DinB-like domain-containing protein, from Candidatus Rokubacteria, is the target; the sequence shown may be one domain of it.

Target sequence: MDAAQFFMLRYEPLHATMTDRLVGDLSDAQLRARPHGQNSIAWLLWHVARAEDIGINRFAMDGREVFDEGGWATRLVTGRREVGTAMTSDEVSDLTTRVSLPALRAYWGAVGQRTVDIIRAYDATEWDKVVDPGRIHRVVRDEGGFGPHVNTQGVESYYAGMTRGWAFAQLALTHTWGHFFEGNVVRSLLGCP

The binder is a 63-residue minibinder with two helices and a C-terminal loop.

Starting design: MSDEEVQKIKLRVVKEAKKEFEKDFKEFKKENKDNPEIVKMIKDLFKEAEDYILNGKDYKYIF

Predicted starting complex, target first:
Amino acid sequence: MDAAQFFMLRYEPLHATMTDRLVGDLSDAQLRARPHGQNSIAWLLWHVARAEDIGINRFAMDGREVFDEGGWATRLVTGRREVGTAMTSDEVSDLTTRVSLPALRAYWGAVGQRTVDIIRAYDATEWDKVVDPGRIHRVVRDEGGFGPHVNTQGVESYYAGMTRGWAFAQLALTHTWGHFFEGNVVRSLLGCP
Amino acid sequence: MSDEEVQKIKLRVVKEAKKEFEKDFKEFKKENKDNPEIVKMIKDLFKEAEDYILNGKDYKYIF
Repeated sequence: MDAAQFFMLRYEPLHATMTDRLVGDLSDAQLRARPHGQNSIAWLLWHVARAEDIGINRFAMDGREVFDEGGWATRLVTGRREVGTAMTSDEVSDLTTRVSLPALRAYWGAVGQRTVDIIRAYDATEWDKVVDPGRIHRVVRDEGGFGPHVNTQGVESYYAGMTRGWAFAQLALTHTWGHFFEGNVVRSLLGCP
Repeated sequence: MSDEEVQKIKLRVVKEAKKEFEKDFKEFKKENKDNPEIVKMIKDLFKEAEDYILNGKDYKYIF
């Protein structure tokens, strides 16, 4: 099993599990709840969707974000575009309150479909190519991909030298996996199965 | 709920997550013995996610 096969084996079930088990049949009040000051499940879904969209479409593919192509800035109603890393507790609460939950579910679905289409068509010889540091710089500093509170030098240094395969693995798989299990902590605090 | 009870929930969640990951990663490791760098990359990335769940702010660059 090569890296692309491993990615697909893990990605599609994880994406479906985010939809079906994390979000599931939770009420809007449950999706917006912040038990014990934790991130809301609504914020977690925003955060993973935005990180995957940027990671795959801007960093790995040098293409347009799903966010921009589908007019999602208007549809999501947050007034924001950043991934959400380093948001204050008040900013997390503001996003959680503002976000349209039907649009957020649809955005998550659209991002997931784009990722599957890209990976299934992706030439495996491209996996070891290094992502252009100028692209990372533009996304972090010019395009509003990361908000005003992040350490921009630290973010650029974290991604420096990453391959396209590393960007897929981190930003569409392990990052989402981590926040899925953070979401399971939130579900437990709410008393959800 | 106390901070200690929240931490116990996080530890339980991480334990469950590791079991699910190790099940599928075992075959990947076996089939990629000749490419230890990709095996290490995937393992290190999953470790970053686990450390985030337990400790939070040390992974402020993406999480």

The target site is mostly helical. Target F6, W166, W177 and F181 offer aromatic surface, V185 and L189 add a nonpolar patch, and R10, H179 and E182 bring polarity or charge. Loop residues, including T85, A86 and N151, line one edge. In the starting design, helix 1 of the binder (through F28) lies along F181, V185 and F6, helix 2 (I38 to I53) covers W166 to H179, and the tail (Y61 to F63) reaches N151, Y158 and H175.

Structures and outcomes alike are computed, not measured: a model builds each interface, and scoring it predicts the effect on binding. The parent is the best design so far, and each variant is compared with it.

### Variant 1: L45Q + A49P + Y61F

Q: Two changes fall in helix 2 and one in the tail. What do they do together?

A: The variant is predicted to be deleterious, so the starting design remains the parent. Q45 keeps L45's contacts with target W166, Q170 and T174 and adds an H-bond to T174. P49 trades W177 for T174 and G178, while F61 leaves N151 for T85, V155 and Y158. New contacts don't rescue it; one possible reason is that proline fits poorly in the middle of a helix.

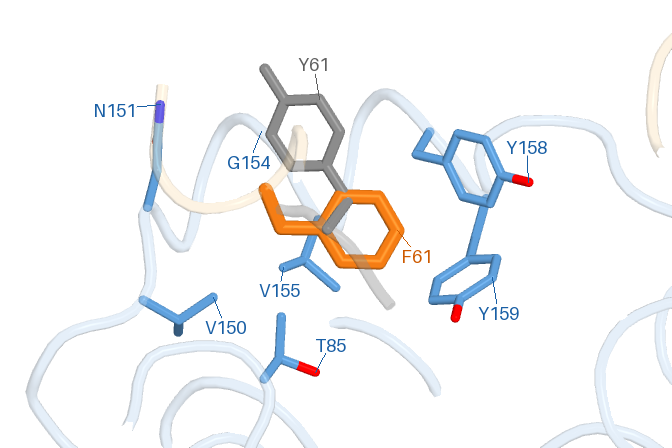
Y61F, with the old side chain gray, the new one orange and target residues, including T85, N151 and Y158, blue. Here and below, any dashes link polar atoms that lie close in one sampled model; the text follows the consensus of the predictions, so the two can differ.

### Variant 2: A17V + M41K + I53K

Q: Helix 1 gains a slightly larger nonpolar residue, and helix 2 gains two lysines. How does the parent respond?

A: This is predicted to be strongly deleterious, and the parent stays. In the parent, A17 touches target W177 and F181, M41 touches W166, and I53 touches G178. The variant's modelled placement is too uncertain for its new contacts to be read. The lysines probably put charge where nonpolar side chains had been buried, though A17V can't be cleared of blame.

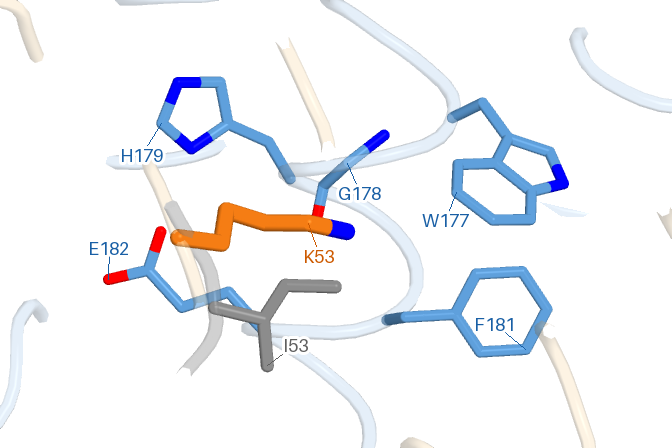
I53K laid onto the earlier design's pose, near target W177, G178 and F181.

### Variant 3: S2N + R12K + V13R + I62V

Q: What follows from changes at the N-terminus, at two neighbors in helix 1 and in the tail?

A: The effect is predicted to be neutral, and the variant is not carried forward. Residue 2 only grazes target H36 either way. K12 loses R12's H-bond to S188, but R13 forms one there, keeping N184 and V185 while giving up F181. V62 stays on Y158, adds Y159 and makes a backbone H-bond to H175. Gains and losses may simply offset each other.

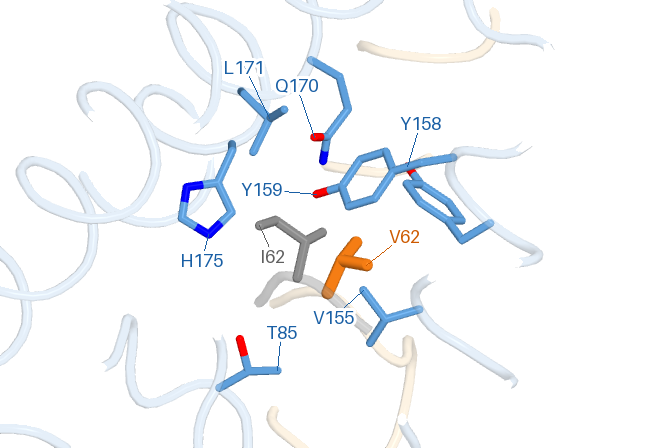
I62V, with target Y158, Y159 and H175 among the residues drawn.

### Variant 4: K10F + F28I

Q: In helix 1, one position gains an aromatic ring and another loses one. What is the result?

A: A strongly deleterious effect is predicted, leaving the parent in place. K10 lies against target V185, and F28 against M1, D2, A3 and F6. The model finds no trustworthy placement for the variant, so its contacts can't be compared. Losing the ring at 28 may weaken the contact with F6, but the two changes are not separated.

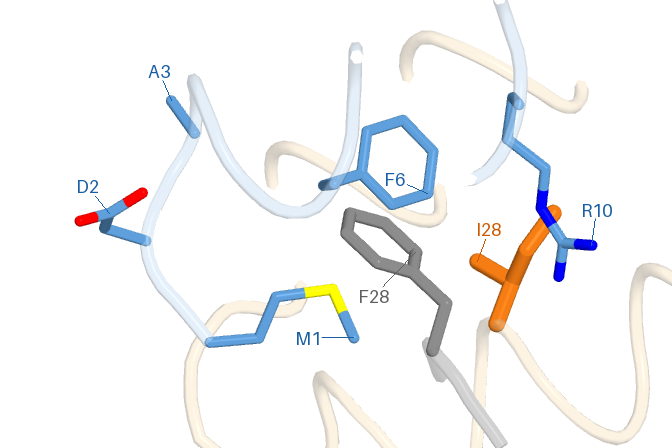
F28I, beside target M1, A3 and F6.

### Variant 5: I42L + A49Y + I62H

Q: Helix 2 takes a leucine and a tyrosine, and the tail takes a histidine. Does the parent gain?

A: No; the variant is predicted to be deleterious and is dropped. L42 still meets target F6, and H62 still meets Y158. Y49 swaps A49's contact with W177 for G178 and H179, with H-bonds to H179's side chain and backbone. Despite those bonds, tyrosine's bulk may be hard to fit where alanine sat.

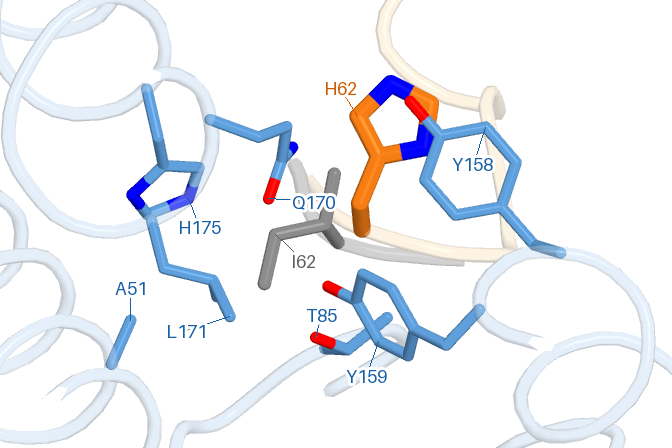
I62H, with target Y158, Y159 and H175 among the residues drawn.

### Variant 6: L45G + E48S

Q: Two helix 2 side chains are cut down. How much do they matter?

A: Together they are predicted to be neutral, and the parent is kept. L45 covers target W166, Q170 and T174, whereas G45 only grazes the last two. E48 contacts and H-bonds Y158; S48 has no lasting contact. Backbone H-bonds appear from M41 to Q170 and from F63 to H47, which may make up for the lost side-chain contacts.

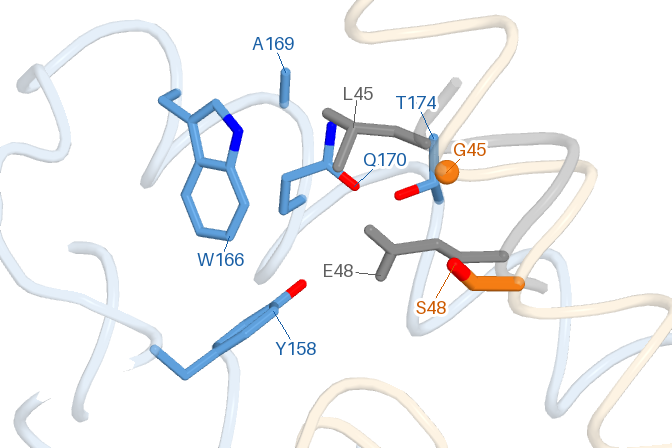
L45G and E48S, facing target Y158, W166, Q170 and T174.

### Variant 7: E20F + Y61D + F63Y

Q: Helix 1 swaps a charge for an aromatic ring, and the tail changes at two positions. What happens?

A: The variant is predicted to be beneficial and becomes the new parent. E20 only grazes target R10 and F181, while F20 settles against R10, W177 and F181. D61 nearly loses N151, and Y63 moves from H175 and H179 to T85 and A86. An aromatic residue at 20 suits this aromatic surface, a likely contributor, but the three changes are not tested apart.

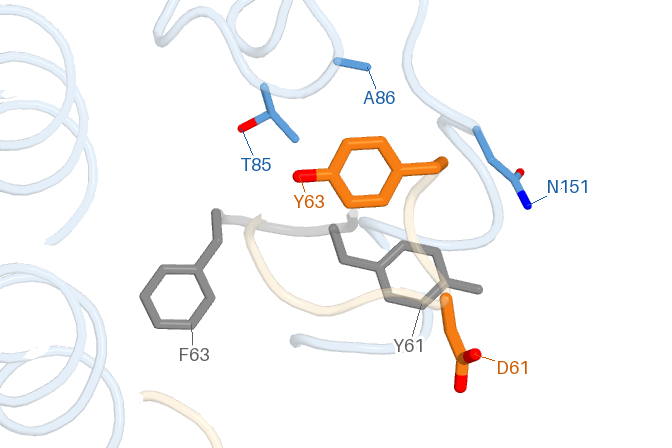
F63Y and Y61D, with the old binder laid onto the new pose, near target T85, A86 and N151.

### Variant 8: F20Y + Y52R

Q: Helix 1's new phenylalanine gains a hydroxyl, and helix 2 swaps tyrosine for arginine. Is that tolerated?

A: Not according to the prediction, which is deleterious; the parent is unchanged. Y20 keeps all of F20's contacts with target R10, W177 and F181. Y52 H-bonds to Q170 and touches H175, G178 and H179, but R52 holds none of them steadily. The lost aromatic contact at 52 is the likelier cause, though not an isolated one.

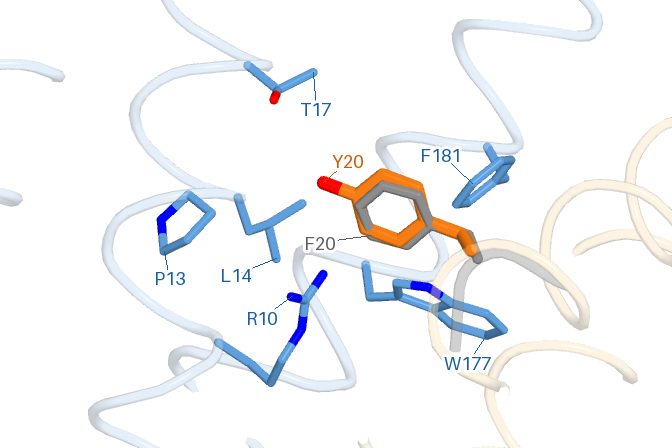
F20Y, with target R10, W177 and F181 among the residues drawn.

### Variant 9: F25A + I38P

Q: What if helix 1 gives up a phenylalanine while helix 2 takes a proline near its start?

A: This is predicted to be strongly deleterious, so it goes no further. F25 rests on target F6, and A25 has no lasting contact. P38 exchanges A3 for F6. The whole pose shifts, and A17 and F20 lose contacts with W177 and F181 respectively. Alanine is probably too small to replace the ring, but the proline may contribute too.

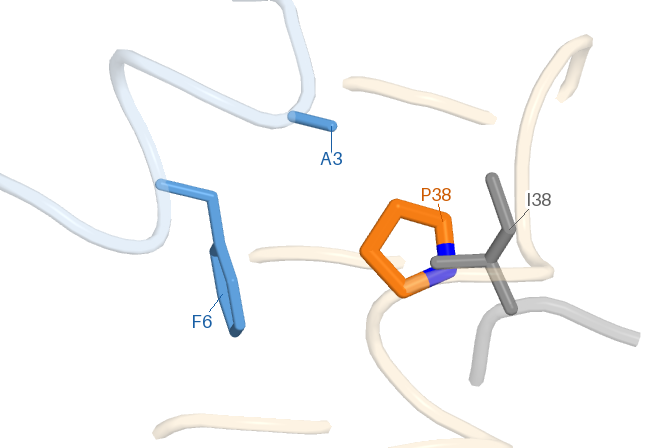
I38P, beside target A3 and F6.

### Variant 10: K10N + K18M

Q: Two lysines leave helix 1. Does the parent miss them?

A: The prediction says so: strongly deleterious, with the parent retained. K10 lies along target V185, which the shorter N10 only grazes. Residue 18 grazes W177 before and after. F20 also loses W177 and F181. Asparagine's shorter reach may matter, but these local differences don't fully explain so large a drop.

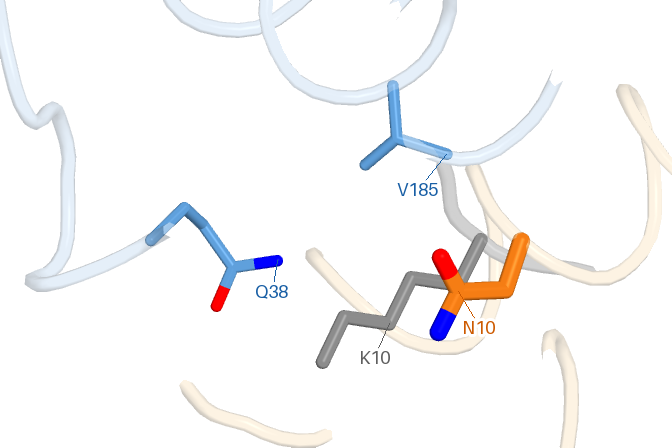
K10N, beside target Q38 and V185.

### Variant 11: F28Y + E50R + Y52E

Q: Helix 1 gains a hydroxyl, and helix 2 changes charge at two positions. What is the outcome?

A: It is predicted to be strongly deleterious, and the parent stands. Y28 keeps target F6 but loses M1. R50 drops E50's contact with W177. E52 keeps G178 and H179 and H-bonds to the backbone of H179, but loses H175 and the H-bond to Q170. Glutamate has no ring to replace tyrosine's, a plausible part of the cost.

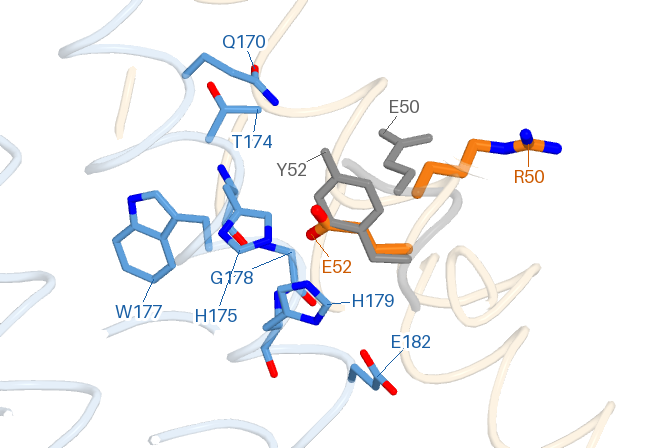
Y52E and E50R, with target W177, G178, H179 and E182 among the residues drawn.

### Variant 12: D3E + E48Q

Q: One acid in helix 1 gets longer, and one in helix 2 becomes its neutral amide. Does it matter?

A: Yes; the pair is predicted to be beneficial and becomes the new parent. Residue 3 has no lasting target contact before or after. E48 contacts and H-bonds target Y158, while Q48 H-bonds to Q170 instead. The pose also shifts, bringing V6 onto L189 and F21 onto F181. A neutral amide may pair well with another amide, although the shift could matter as much.

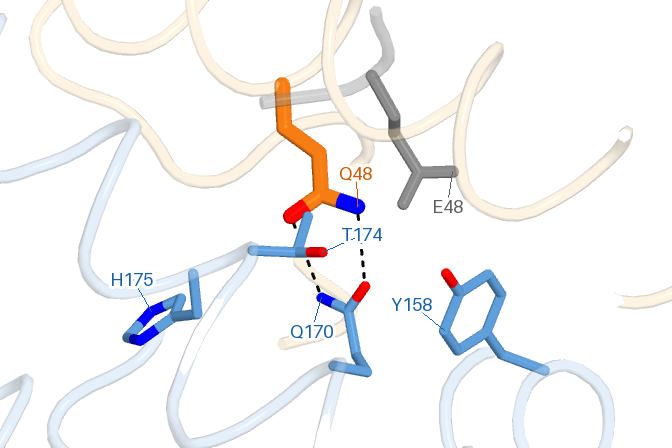
E48Q, with target Y158 and Q170 among the residues drawn.

### Variant 13: L11E + F28Y

Q: Both changes lie in helix 1, one adding charge and the other a hydroxyl. What is their effect?

A: It is predicted to be neutral, so the parent is not replaced. Residue 11 has no lasting target contact in either design, which fits its tolerance of charge. F28 touches target A3 and F6; Y28 keeps F6, loses A3 and H-bonds to the backbone of M1 and D2.

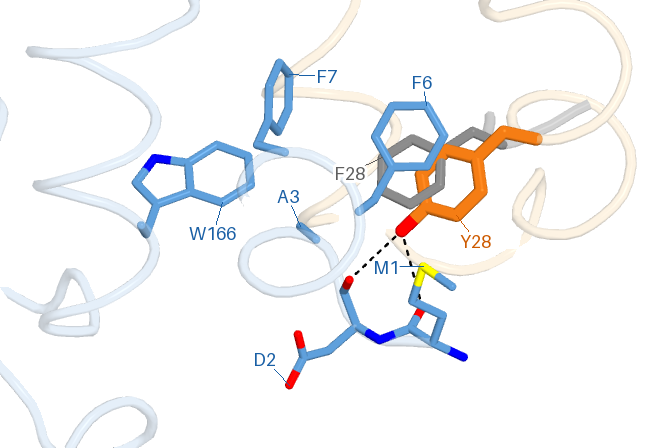
F28Y, with target M1, D2, A3 and F6 among the residues drawn.

### Variant 14: F20E + L45K + Q48E + Y63F

Q: Three positions return to their starting residues, and L45 becomes lysine. How does this fare?

A: Poorly: a strongly deleterious effect is predicted, and the parent remains. E20 gives up target W177 and F181 for a salt bridge with R21. K45 H-bonds to Y158 and Q170 but loses W177. E48 loses its H-bond to Q170, and F63 leaves T85 and Y158 for H175 and H179. Removing the ring at 20 from an aromatic surface may cost most, but four changes and a shifted pose blur the cause.

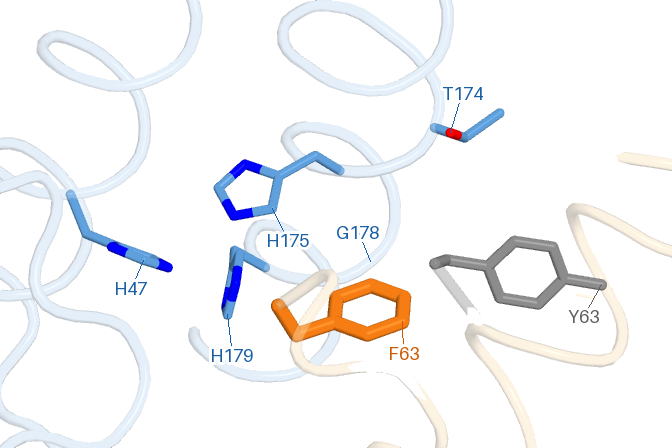
Y63F, with the old binder laid onto the new pose, near target H47, H175 and H179.

### Variant 15: I9V + F28Y + I42Y + A49S

Q: Helix 1 and helix 2 each take two modest changes. What do they add up to?

A: They are predicted to be beneficial, and all four enter the new parent. V9 keeps target V185 and adds L189. Y42 reaches F6, which I42 does not touch steadily in the previous parent. Y28 only grazes F6 and R10, S49 grazes G178 as alanine did, and F25 loses F6, F7 and W177. Aromatic contact between Y42 and F6 may help offset those losses.

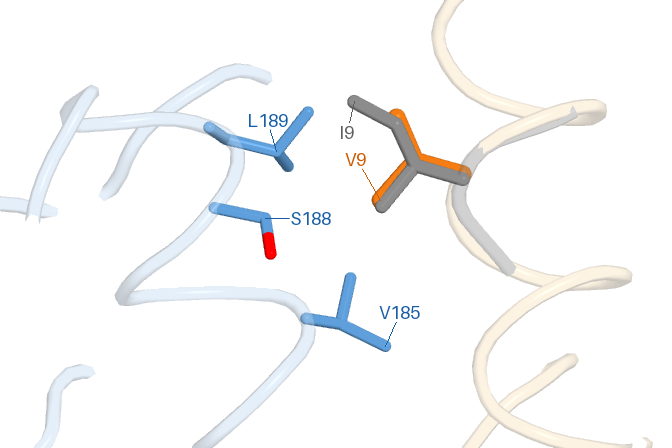
I9V, beside target V185, S188 and L189.

### Variant 16: K8E + D58N

Q: Helix 1 reverses a charge, and the loop after helix 2 loses one. Neither residue is central to the interface, so does anything change?

A: The variant is predicted to be strongly deleterious, and the parent stays. Residue 8 has no lasting target contact either way, and residue 58 grazes T85 in both. Elsewhere, E37 loses its H-bond to T163, K40 loses W166 and M41 loses A169. The contacts of the changed residues don't explain the result.

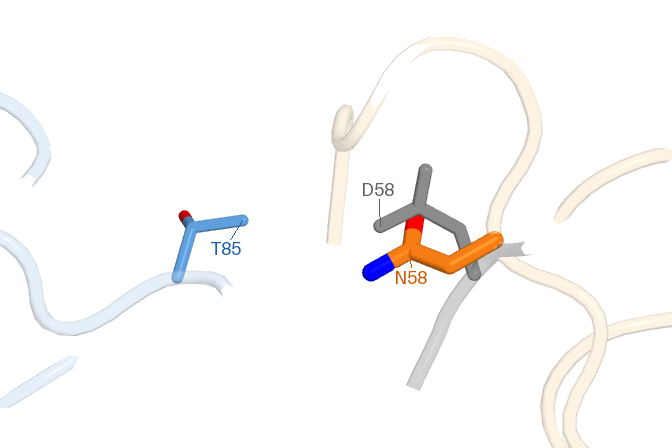
D58N, beside target T85.

### Variant 17: F20E + Y28F + Y42I + Y63F

Q: Four positions go back to their starting residues. Can the parent spare the replacements?

A: Apparently not as a group: the reversal is predicted to be strongly deleterious and is rejected. E20 only grazes target F181 and loses W177. F28 regains F6, and I42 keeps it. F63 trades T85, Y158 and Q170 for H175, H179 and a backbone H-bond to H47. The missing ring at 20 is again a plausible cause, though unproven.

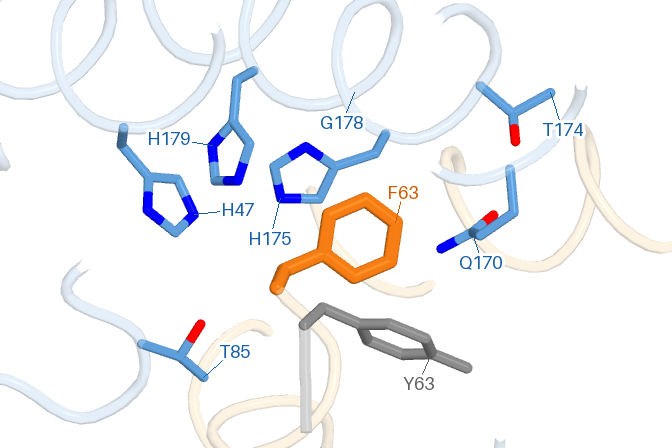
Y63F, with target H47, T85, Q170 and H179 among the residues drawn.

### Variant 18: I38L + Q48S

Q: Helix 2 takes an isomer of isoleucine and a shorter polar residue. Is either swap harmless?

A: The pair is predicted to be strongly deleterious, so the parent is kept. I38 touches target F6, but L38 has no lasting contact. S48 loses Q48's H-bond to Q170, perhaps because serine is too short. The pose shifts as well, and M41 loses F6, so the cause can't be assigned to one change.

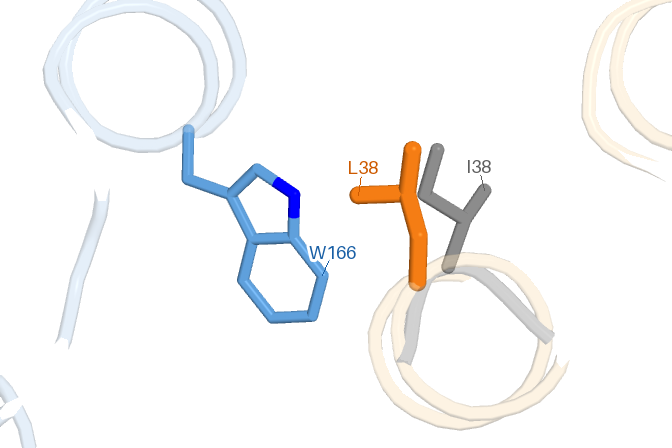
I38L, with the old binder laid onto the new pose, near target W166.

### The best design and its lessons

The best design is the parent set by I9V + F28Y + I42Y + A49S, which also carries E20F + Y61D + F63Y and D3E + E48Q. It is predicted to be strongly beneficial relative to the start, with a confidently modelled interface.

Final design: MSEEEVQKVKLRVVKEAKKFFEKDFKEYKKENKDNPEIVKMYKDLFKQSEDYILNGKDYKDIY

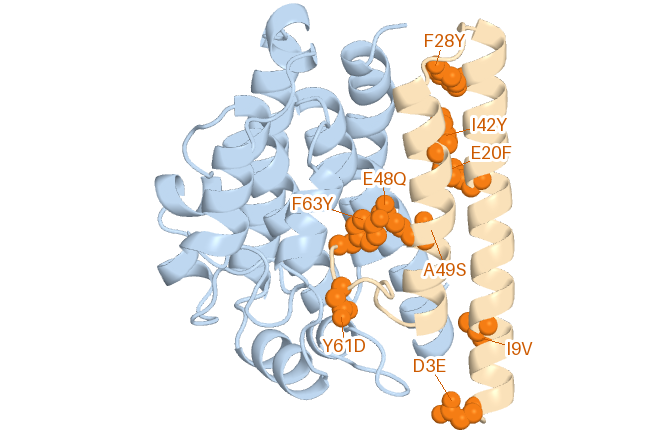
The whole final complex, with the target pale blue, the binder pale orange and the side chains that differ from the start as orange spheres.

What this target wants, on these predictions, is a nonpolar, partly aromatic face on both binder helices. On helix 1, F20 and F21 meet target W177 and F181, V9 meets V185 and L189, and D24 forms a salt bridge with R10. The predictions favor an aromatic residue at 20: both variants that restore glutamate fare far worse, though each also changes 63 and other positions. K10 is best kept, since both replacements accompany large losses, never alone.

On helix 2, M41 covers F6, W166 and A169, while I38 and Y42 meet F6. Lysine at 41 and either replacement at 38 appear only in strongly deleterious variants. Y52 should stay aromatic, as arginine and glutamate both come with losses. Position 49 seems to prefer a small residue: serine sits in a beneficial variant, proline and tyrosine in deleterious ones. Q48 offers a useful H-bond to Q170, but serine there is neutral in one pairing and strongly deleterious in another, so its value depends on context. Position 45 is similar: glycine is tolerated in one early background.

In the tail, Y63 contacts Y158 and Q170 and makes a backbone H-bond to T85, while I62 fills a pocket of contacts around Y158 and tolerates valine. The things to avoid are charge in place of buried nonpolar residues and the assumption that an extra H-bond repays lost packing. Distant positions deserve care too, as K8E + D58N shows. Because most changes were tested in groups, these remain preferences to test, not rules.